# Side-chain swaps in a minibinder against a 4'-phosphopantetheinyl transferase

A glutamate flanked by aromatic side chains marks the site studied here, on the 4'-phosphopantetheinyl transferase of *Corynebacterium bovis*. The starting design was a 64-residue minibinder with three helices. All structures and binding effects described here were predicted by computer, not measured.

Target sequence: MPGVEAVVAYDGDGRAVPPLLTGLLPAGVAATELHVGRGVHDLRRFGLLDEADRAVVARAVASRRAEYGDVRWCARDALARLLPGAAGPVRRGGRGMPVFPEGSVGTLSHTDGVRVAVVGDARRWRSLGCDVEVADPLPEEVTAMVTSEGERRMLAAVRRGPSGELAPGVAATVLFSAKESVYKAWFPLARRFLDFDGADLRLDADGRWEARILDAPTPVPVVAGRWDVRATGGGDGYVVTTAAVGRGPWAVGQ

Starting binder sequence: MSRFKEYIEALARQFDDEEEVEEEIEEFNRNEELEKAGEISEEEFREIAAQIIIKLKRYRSQNN

Predicted structure:
């Protein structure tokens, strides 16, 4: 919405910090981030959940409970800014999928040091995906299993992103993250599994990516989004990817 | 091999209940022991470990 900050981020002390997702979200989408720092597990936001949400992860280790609370706090904050009439808890649905309040769609992500929730107006967007990863290379065996030969040839040419040169091996992590964002956006529509070879993905240096869905039938033939590699104020680097599926007969996330 | 183990343990901590991924963790540990014993090759073990990592990452993406 005009006049509302689309992306906000807070550090572990509750102070506003530059977000990782600035410029990567389409209209009608908002995000809230927590940059909590590597290895930090703060249970206060878990403690703010109602009993229904706390019960879901009651047997999980402390780090998982902290992430669960953190990311749902982010979602609640983003919903309150974008769609105050739809603000409410994000529940856990079938197969662990987050269920956003009626009138909204959304997606959650977390990694060591960062939690993110991205929410959108359901009148504008069918589905959203996001993924945040520590900006390190993947093990080679993982890279080989999640990429095609054509994708590997493309990755050899991807040396830069919107924020500058990529460290060695990070382009593969970007592609992996983009495929995670594809799956998060695609699954709520298709309601079935999509393996990594079920999407053929291209990246470009200006921070756009596009994935053709190879698994048929599919509710959307192409999913598109944004990517970058950015650092928090503490200097830790993160791959960020976003995906959005719009409404319409040939809609792709734009 | 400790790189794979670190990856898998970090991913497992991201699930709601350790029982959700207990089979995958046990599969990893079993095959690590087989490789140490020479019953499977290092290459075979690395392939198995990568498959487990990929499976857990995809499940994690669904289990936010």
């Amino acid at each position: 919405m005009p006049g509302v900050e689309a992306v906000v981020a807070y550090d572990g002390d509750g102070r506003a910090v530059p977000p990782l997702l600035t410029g990567l979200l389409p209209a009608g989408v908002a995000a809230t981030e927590l940059h909590v720092g590597r290895g930090v597990h703060d249970l206060r936001r878990f403690g703010l959940l109602d009993e229904a949400d706390r019960a879901v992860v009651a047997r999980a280790v402390a780090s998982r409970r902290a992430e669960y609370g953190d990311v749902r706090w982010c979602a609640r904050d983003a919903l309150a800014r974008l769609l105050p009439g739809a603000a409410g808890p994000v529940r856990r649905g079938g197969r662990g999928m987050p269920v956003f309040p009626e009138g909204s769609v959304g997606t959650l992500s977390h990694t060591d040091g960062v939690r993110v929730a991205v929410v959108g107006d359901a009148r504008r967007w069918r589905s959203l995906g996001c993924d945040v990863e520590v900006a390190d290379p993947l093990p080679e065996e993982v890279t080989a299993m999640v990429t095609s030969e054509g994708e590997r040839r493309m990755l050899a040419a991807v040396r830069r992103g919107p924020s500058g040169e990529l460290a060695p091996g990070v382009a593969a992590t970007v592609l992996f993250s983009a495929k995670e964002s594809v799956y998060k956006a695609w699954f709520p529509l298709a309601r079935r599994f999509l393996d990594f070879d079920g999407a053929d993905l291209r990246l470009d240096a200006d921070g756009r990516w596009e994935a053709r869905i190879l698994d048929a039938p599919t509710p959307v033939p192409v999913v598109a989004g944004r990517w970058d590699v950015r650092a928090t104020g503490g200097g830790d680097g993160y791959v960020v990817t976003t995906a959005a599926v719009g409404r319409g007969p040939w809609a792709v996330g734009q | 091999m400790s790189r794979f183990k670190e990856y898998i343990e970090a991913l497992a901590r991201q699930f709601d209940d350790e029982e959700e991924v207990e089979e995958e963790i046990e599969e990893f540990n079993r095959n690590e022991e087989l490789e140490k014993a020479g019953e499977i090759s290092e290459e075979e073990f690395r392939e198995i470990a990568a498959q487990i990592i990929i499976k857990l990452k995809r499940y994690r993406s669904q289990n936010n």

Every swap was made in the binder, and each variant was built on and compared with the current lead.

## 1. Positions 13, 46, 58 and 64

Swapping arginine 13 to valine, arginine 46 to histidine, arginine 58 to histidine and asparagine 64 to histidine was predicted to diminish binding. The variant could not be placed reliably, so its contacts were unknown. In the starting design, binder Arg46 and Arg58 formed salt bridges with target Glu141 and Glu180, which the shorter, mostly neutral histidine would probably struggle to keep.

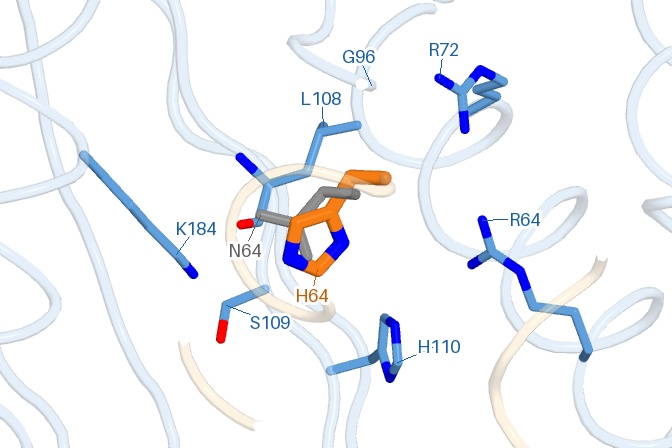
Asparagine 64 to histidine near target Arg72 and Leu108, with the old side chain gray, the new one orange and target residues blue. Dashes in these pictures mark polar contacts in a single prediction; only those that persist from model to model count as bonds in the text.

## 2. Positions 47, 50, 51 and 64

Predicted affinity fell with glutamate 47 to aspartate, alanine 50 to valine, glutamine 51 to glutamate and asparagine 64 to isoleucine. No dependable binding arrangement emerged. The original residues at 47, 50 and 51 all lay against target Met145, where added bulk or charge may have fitted poorly.

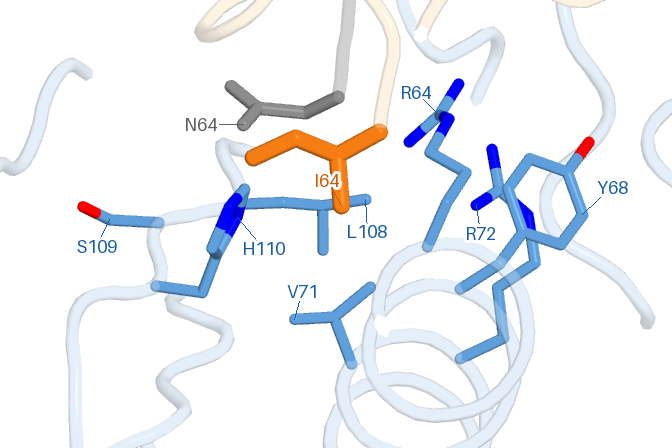
Asparagine 64 to isoleucine, with target Arg72, Leu108 and His110.

## 3. Positions 7 and 46

Tyrosine 7 to tryptophan with arginine 46 to lysine was predicted to boost binding greatly. In the first helix, the new ring kept tyrosine's hydrogen bond to the backbone of target Pro137 and its contact with Pro139, and extended to Leu138, Thr173 and Phe176. Binder Lys46 preserved the salt bridge to target Glu141. Broader nonpolar contact was the likeliest explanation, though neither swap was tested alone. Both were carried forward.

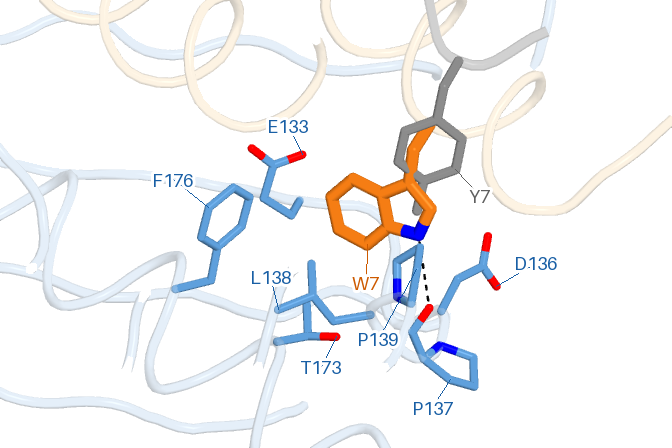
Tyrosine 7 to tryptophan beside target Pro137, Leu138, Pro139 and Phe176.

## 4. Positions 46 and 58

With lysine 46 to histidine and arginine 58 to histidine, predicted affinity fell sharply. The variant's placement was uncertain. In the current lead, Arg58 of the third helix lay along target Tyr183, Phe193 and Phe196 while bonding to Glu180 and the backbones of Lys179 and Leu194. Histidine probably could not combine that reach and charge.

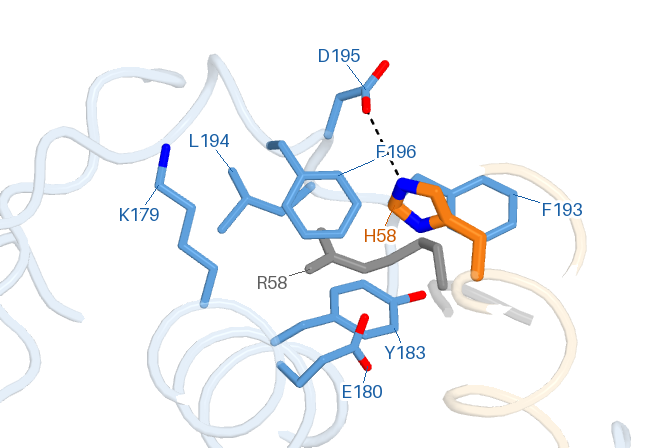
Arginine 58 to histidine among target Glu180, Tyr183, Phe193 and Phe196.

## 5. Positions 18, 61, 62 and 64

Glutamate 18 to proline, serine 61 to threonine, glutamine 62 to leucine and asparagine 64 to proline together raised predicted affinity. Binder Thr61 kept a hydrogen bond to target Glu180 and added contact with Tyr183. In the binder's tail, Leu62 traded hydrogen bonds for contact with target Arg95, Tyr183 and Phe187, and Pro64 made a backbone hydrogen bond to target Arg72. These gains may have outweighed position 18's lost salt bridge to target Arg64. This variant became the current lead.

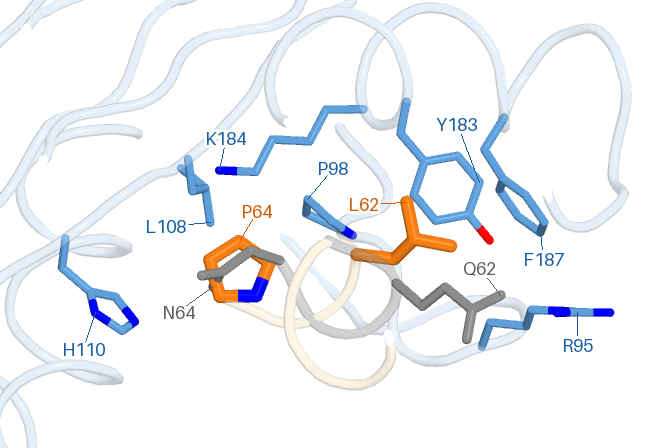
Glutamine 62 to leucine and asparagine 64 to proline, with target Leu108, Tyr183 and Phe187.

## 6. Positions 14, 39, 47 and 63

Glutamine 14 to asparagine, glutamate 39 to lysine, glutamate 47 to asparagine and asparagine 63 to leucine left predicted affinity essentially unchanged. Binder positions 14 and 63 kept their backbone hydrogen bonds to target Arg64, although Leu63 gave up asparagine's side-chain bonds. Positions 39 and 47 had little or no target contact. The swaps were not adopted.

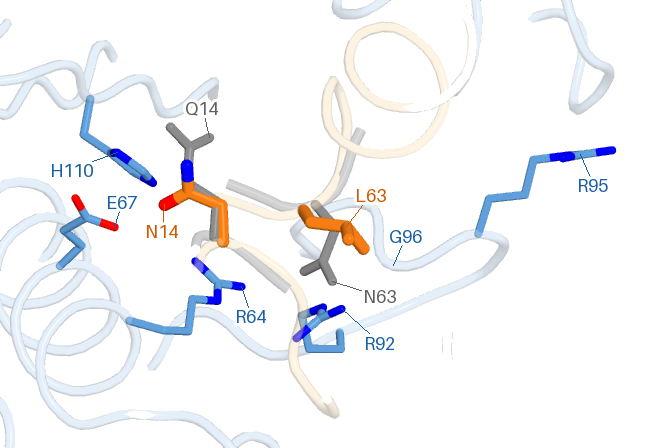
Asparagine 63 to leucine and glutamine 14 to asparagine around target Arg64 and Arg92.

## 7. Positions 46, 54, 58 and 62

A large fall in predicted affinity followed lysine 46 to proline, isoleucine 54 to threonine, arginine 58 to phenylalanine and leucine 62 to phenylalanine. Binder Phe58 still met target Phe193 and Phe196 but lost arginine's polar bonds, suggesting that a ring alone was insufficient. Binder Thr54 lost target Val142 and Val146, and binder Phe62 only grazed the surface. Proline may also have strained the third helix.

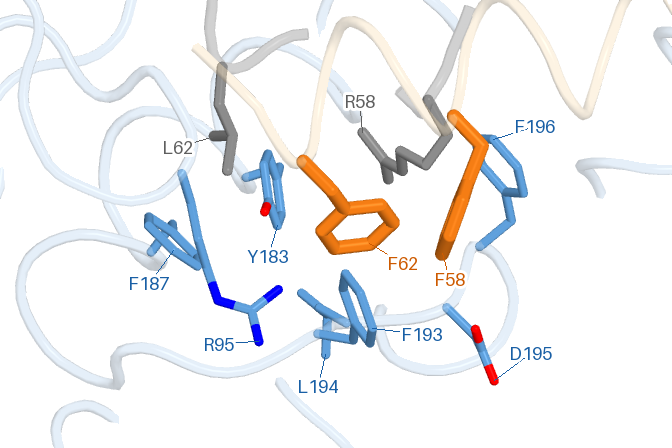
Arginine 58 to phenylalanine and leucine 62 to phenylalanine near target Phe187, Phe193 and Phe196.

## 8. Positions 14, 50, 51 and 63

Glutamine 14 to asparagine, alanine 50 to tyrosine, glutamine 51 to leucine and asparagine 63 to tryptophan were predicted to diminish binding severely. No trustworthy complex was obtained. Crowding was plausible, since binder Ala50 had sat against target Glu141, Val142 and Met145, and binder Asn63 against target Arg92 and Gly96.

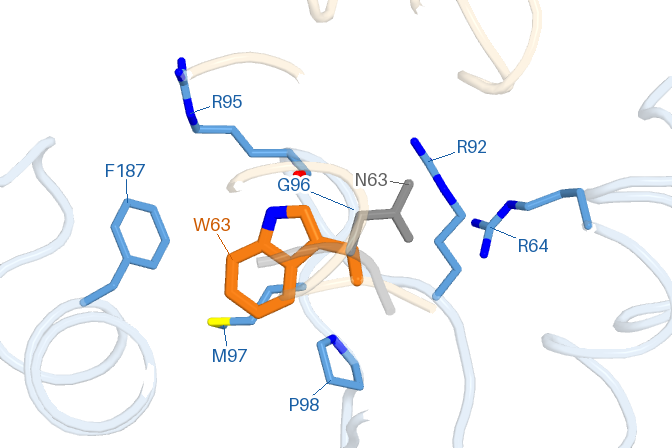
Asparagine 63 to tryptophan beside target Arg64, Arg92 and Gly96.

## 9. Positions 7, 46, 61 and 63

Predicted affinity declined with tryptophan 7 to arginine, lysine 46 to arginine, threonine 61 to serine and asparagine 63 to leucine. The binder shifted. Its Arg7 paired with target Glu141 but abandoned Leu138, Pro139 and Val142, while its Arg46 disengaged. Binder Ser61 kept only the hydrogen bond to target Glu180. New salt bridges apparently did not replace the lost nonpolar contact.

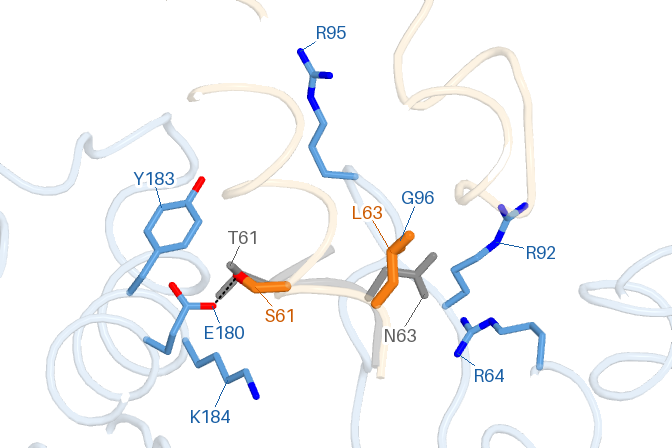
Asparagine 63 to leucine and threonine 61 to serine, with target Arg64, Gly96 and Glu180.

## 10. Positions 13, 14, 18 and 53

The variant with arginine 13 to tyrosine, glutamine 14 to glutamate, proline 18 to glutamine and isoleucine 53 to methionine was predicted to diminish binding markedly. Binder Tyr13 reached target Val57 and Arg59, and binder Glu14 paired with target Arg64. However, the binder moved, and its positions 4, 7 and 53 lost target Pro139, Leu138 and Val142, respectively, which may have cost more.

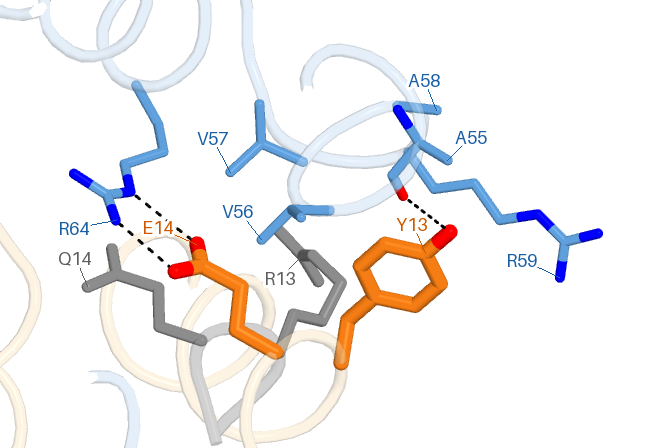
Arginine 13 to tyrosine and glutamine 14 to glutamate near target Val57, Arg59 and Arg64, with the old binder overlaid on the new pose.

## 11. Positions 50, 57, 60 and 61

Alanine 50 to valine, lysine 57 to arginine, arginine 60 to phenylalanine and threonine 61 to alanine lowered predicted affinity steeply. Binder Ala61 lacked the hydroxyl that had bonded to target Glu180, one possible cause. Otherwise the contacts explained little: binder Val50 kept its partners, Arg57 added a salt bridge to target Asp131, and binder Phe60 settled against target Arg64 and His110.

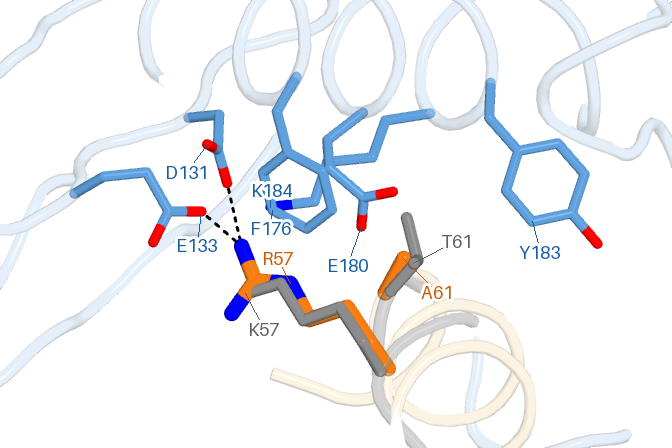
Lysine 57 to arginine and threonine 61 to alanine, with target Asp131, Glu133 and Glu180.

## 12. Positions 4, 16, 58 and 62

Predicted affinity fell far after phenylalanine 4 to tyrosine, aspartate 16 to glycine, arginine 58 to isoleucine and leucine 62 to isoleucine. Each swap shed contacts, so none could be singled out. Binder Gly16 lost salt bridges to target Arg64 and Arg92, and binder Ile58 lost the one to target Glu180. Binder Tyr4 left target Pro139, while binder Ile62 retained only target Phe187.

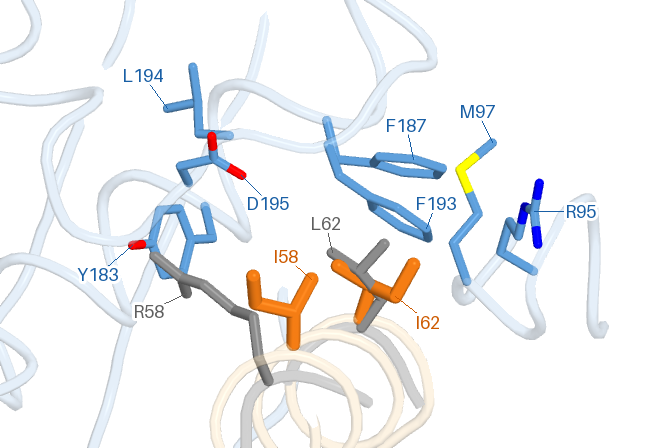
Leucine 62 to isoleucine and arginine 58 to isoleucine near target Tyr183, Phe187 and Phe193.

## 13. Positions 50 and 58

Alanine 50 to arginine with arginine 58 to tryptophan was predicted to diminish binding strongly. Binder Trp58 kept the aromatic contacts and the bond to target Leu194's backbone, but could not neutralize Glu180. Binder Arg50 left target Glu141 and Val142 and reached Asp195. The whole binder shifted, perhaps to accommodate the bulkier side chains.

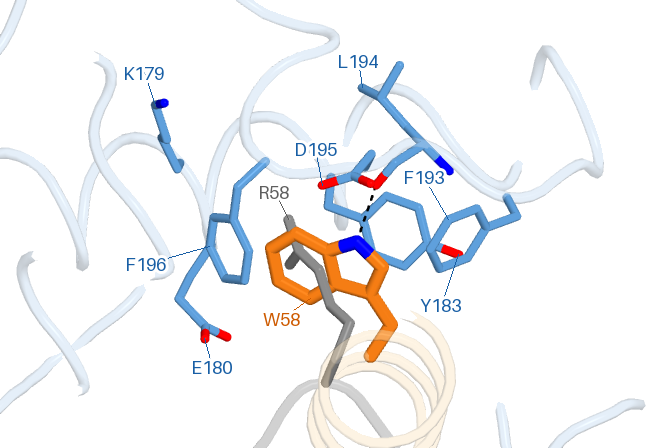
Arginine 58 to tryptophan among target Glu180, Tyr183, Leu194 and Phe196.

## 14. Positions 43 and 60

Predicted affinity rose with glutamate 43 to glutamine and arginine 60 to histidine. Binder Gln43 gained a hydrogen bond to target Glu141, which the glutamate had not engaged. Binder His60 made only marginal contact but removed a positive charge from beside target Arg64. Reduced repulsion may have contributed at both positions, and both swaps were kept.

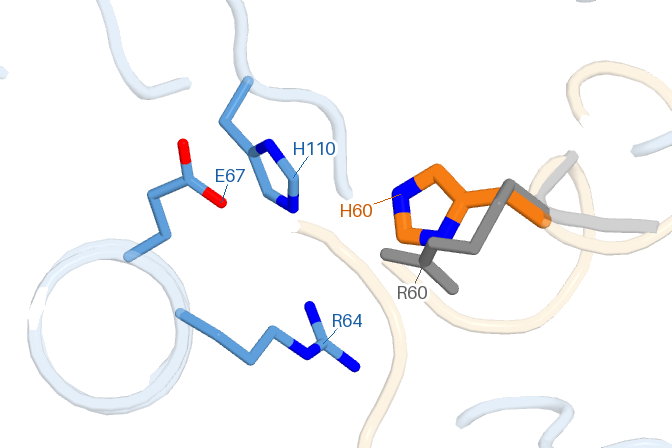
Arginine 60 to histidine beside target Arg64, Glu67 and His110.

## 15. Positions 13, 47, 51 and 57

Combining arginine 13 to leucine, glutamate 47 to alanine, glutamine 51 to glutamate and lysine 57 to tyrosine was predicted to diminish binding. Binder Tyr57 still touched target Phe176 and hydrogen-bonded to Glu133, but lysine's salt bridges to Glu133 and Glu180 were gone. The other swaps changed few contacts, making the lost charge the likeliest cause.

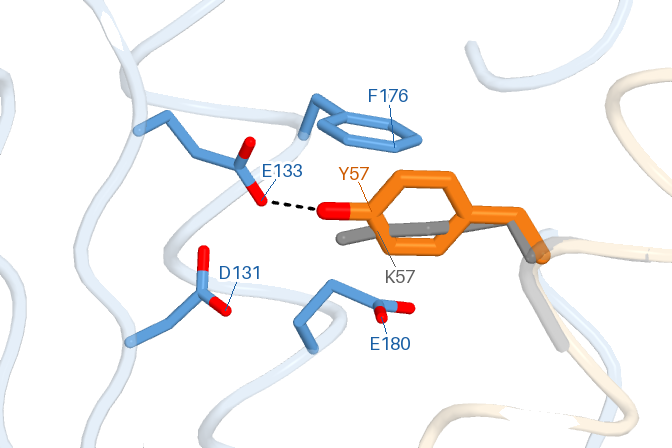
Lysine 57 to tyrosine near target Glu133, Phe176 and Glu180.

## 16. Positions 51, 54, 60 and 63

Glutamine 51 to arginine, isoleucine 54 to valine, histidine 60 to serine and asparagine 63 to leucine were predicted to boost binding. Binder Arg51 stayed on target Met145, and binder Val54 kept target Met145, Val146 and Phe196 while losing Val142. Binder Ser60 made no lasting contact, and Leu63 lost a hydrogen bond to target Arg92. The gain may have been indirect: binder Gln14 now bonded to target Glu67 and His110, and binder Tyr59 met target Phe193. All four swaps entered the current lead.

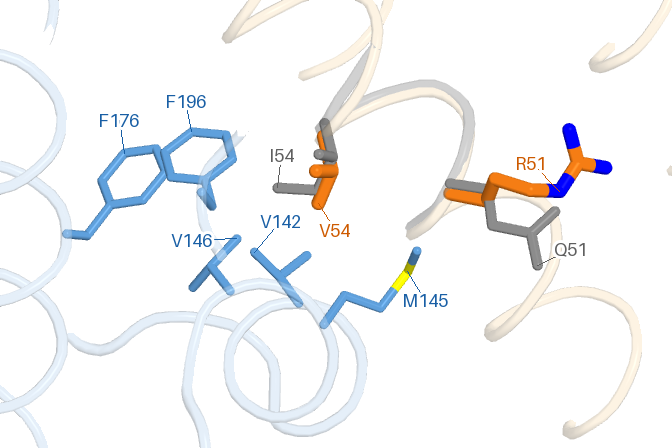
Isoleucine 54 to valine and glutamine 51 to arginine, with target Met145, Val146 and Phe196.

## 17. Positions 14 and 31

Predicted affinity held steady with glutamine 14 to asparagine and asparagine 31 to alanine. Binder Asn14 kept the backbone hydrogen bond to target Arg64 but lost those to Glu67 and His110, suggesting that these added little. Position 31 stayed clear of the target. The current lead was retained.

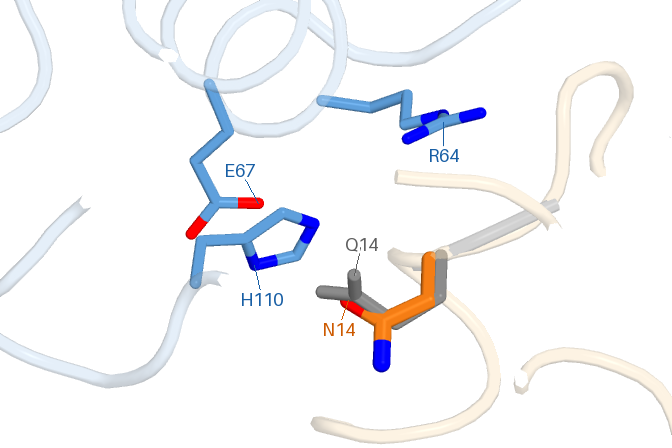
Glutamine 14 to asparagine near target Arg64, Glu67 and His110.

## 18. Positions 14, 59, 62 and 63

Glutamine 14 to methionine, tyrosine 59 to asparagine, leucine 62 to lysine and leucine 63 to isoleucine reduced predicted affinity. Binder Lys62 left target Tyr183 and Phe187 and brought a positive charge near Arg64, probably unfavorably. Binder Ile63 took over those rings, but positions 14 and 63 both lost their backbone bonds to target Arg64. Binder Asn59 no longer reached target Phe193.

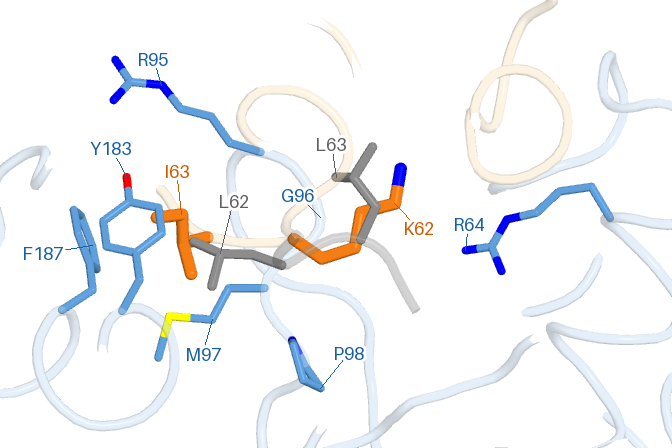
Leucine 62 to lysine and leucine 63 to isoleucine, with target Arg64, Tyr183 and Phe187.

## What the predictions favor at this site

Variant 16 was the best design overall, incorporating the swaps retained from variants 3, 5 and 14. Its predicted affinity was far above that of the starting design, and its interface was modelled with confidence.

Final binder sequence: MSRFKEWIEALARQFDDPEEVEEEIEEFNRNEELEKAGEISEQEFKEIAARIIVKLKRYSTLLP

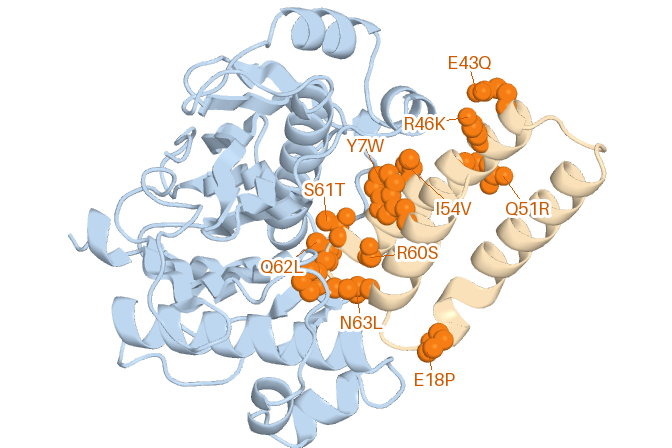
The final complex, with the target pale blue, the binder pale orange and side chains that differ from the start shown as orange spheres.

Because swaps came in groups, the preferences of individual positions are inferences. The predictions favored a third helix presenting Lys57, Arg58 and Thr61 to target Glu180, with the arginine also lying along the target's Tyr183, Phe193 and Phe196. Every variant that replaced this arginine lost predicted affinity.

Nonpolar contacts surrounded that center. The favored binder residues were Phe4 and Trp7 on target Pro139, a small Ala50 beside target Val142, valine or isoleucine at 54 against target Met145 and Val146, and Leu62 on target Tyr183 and Phe187. At the edges, binder Asp16 paired with target Arg64 and Arg92, a neutral Gln43 bonded to target Glu141, and binder Pro64 rested on target Leu108.

The predictions argued against enlarging binder position 50, removing the charge at 57 or 58 or the hydroxyl at 61, and placing positive side chains at 60 or 62 near target Arg64.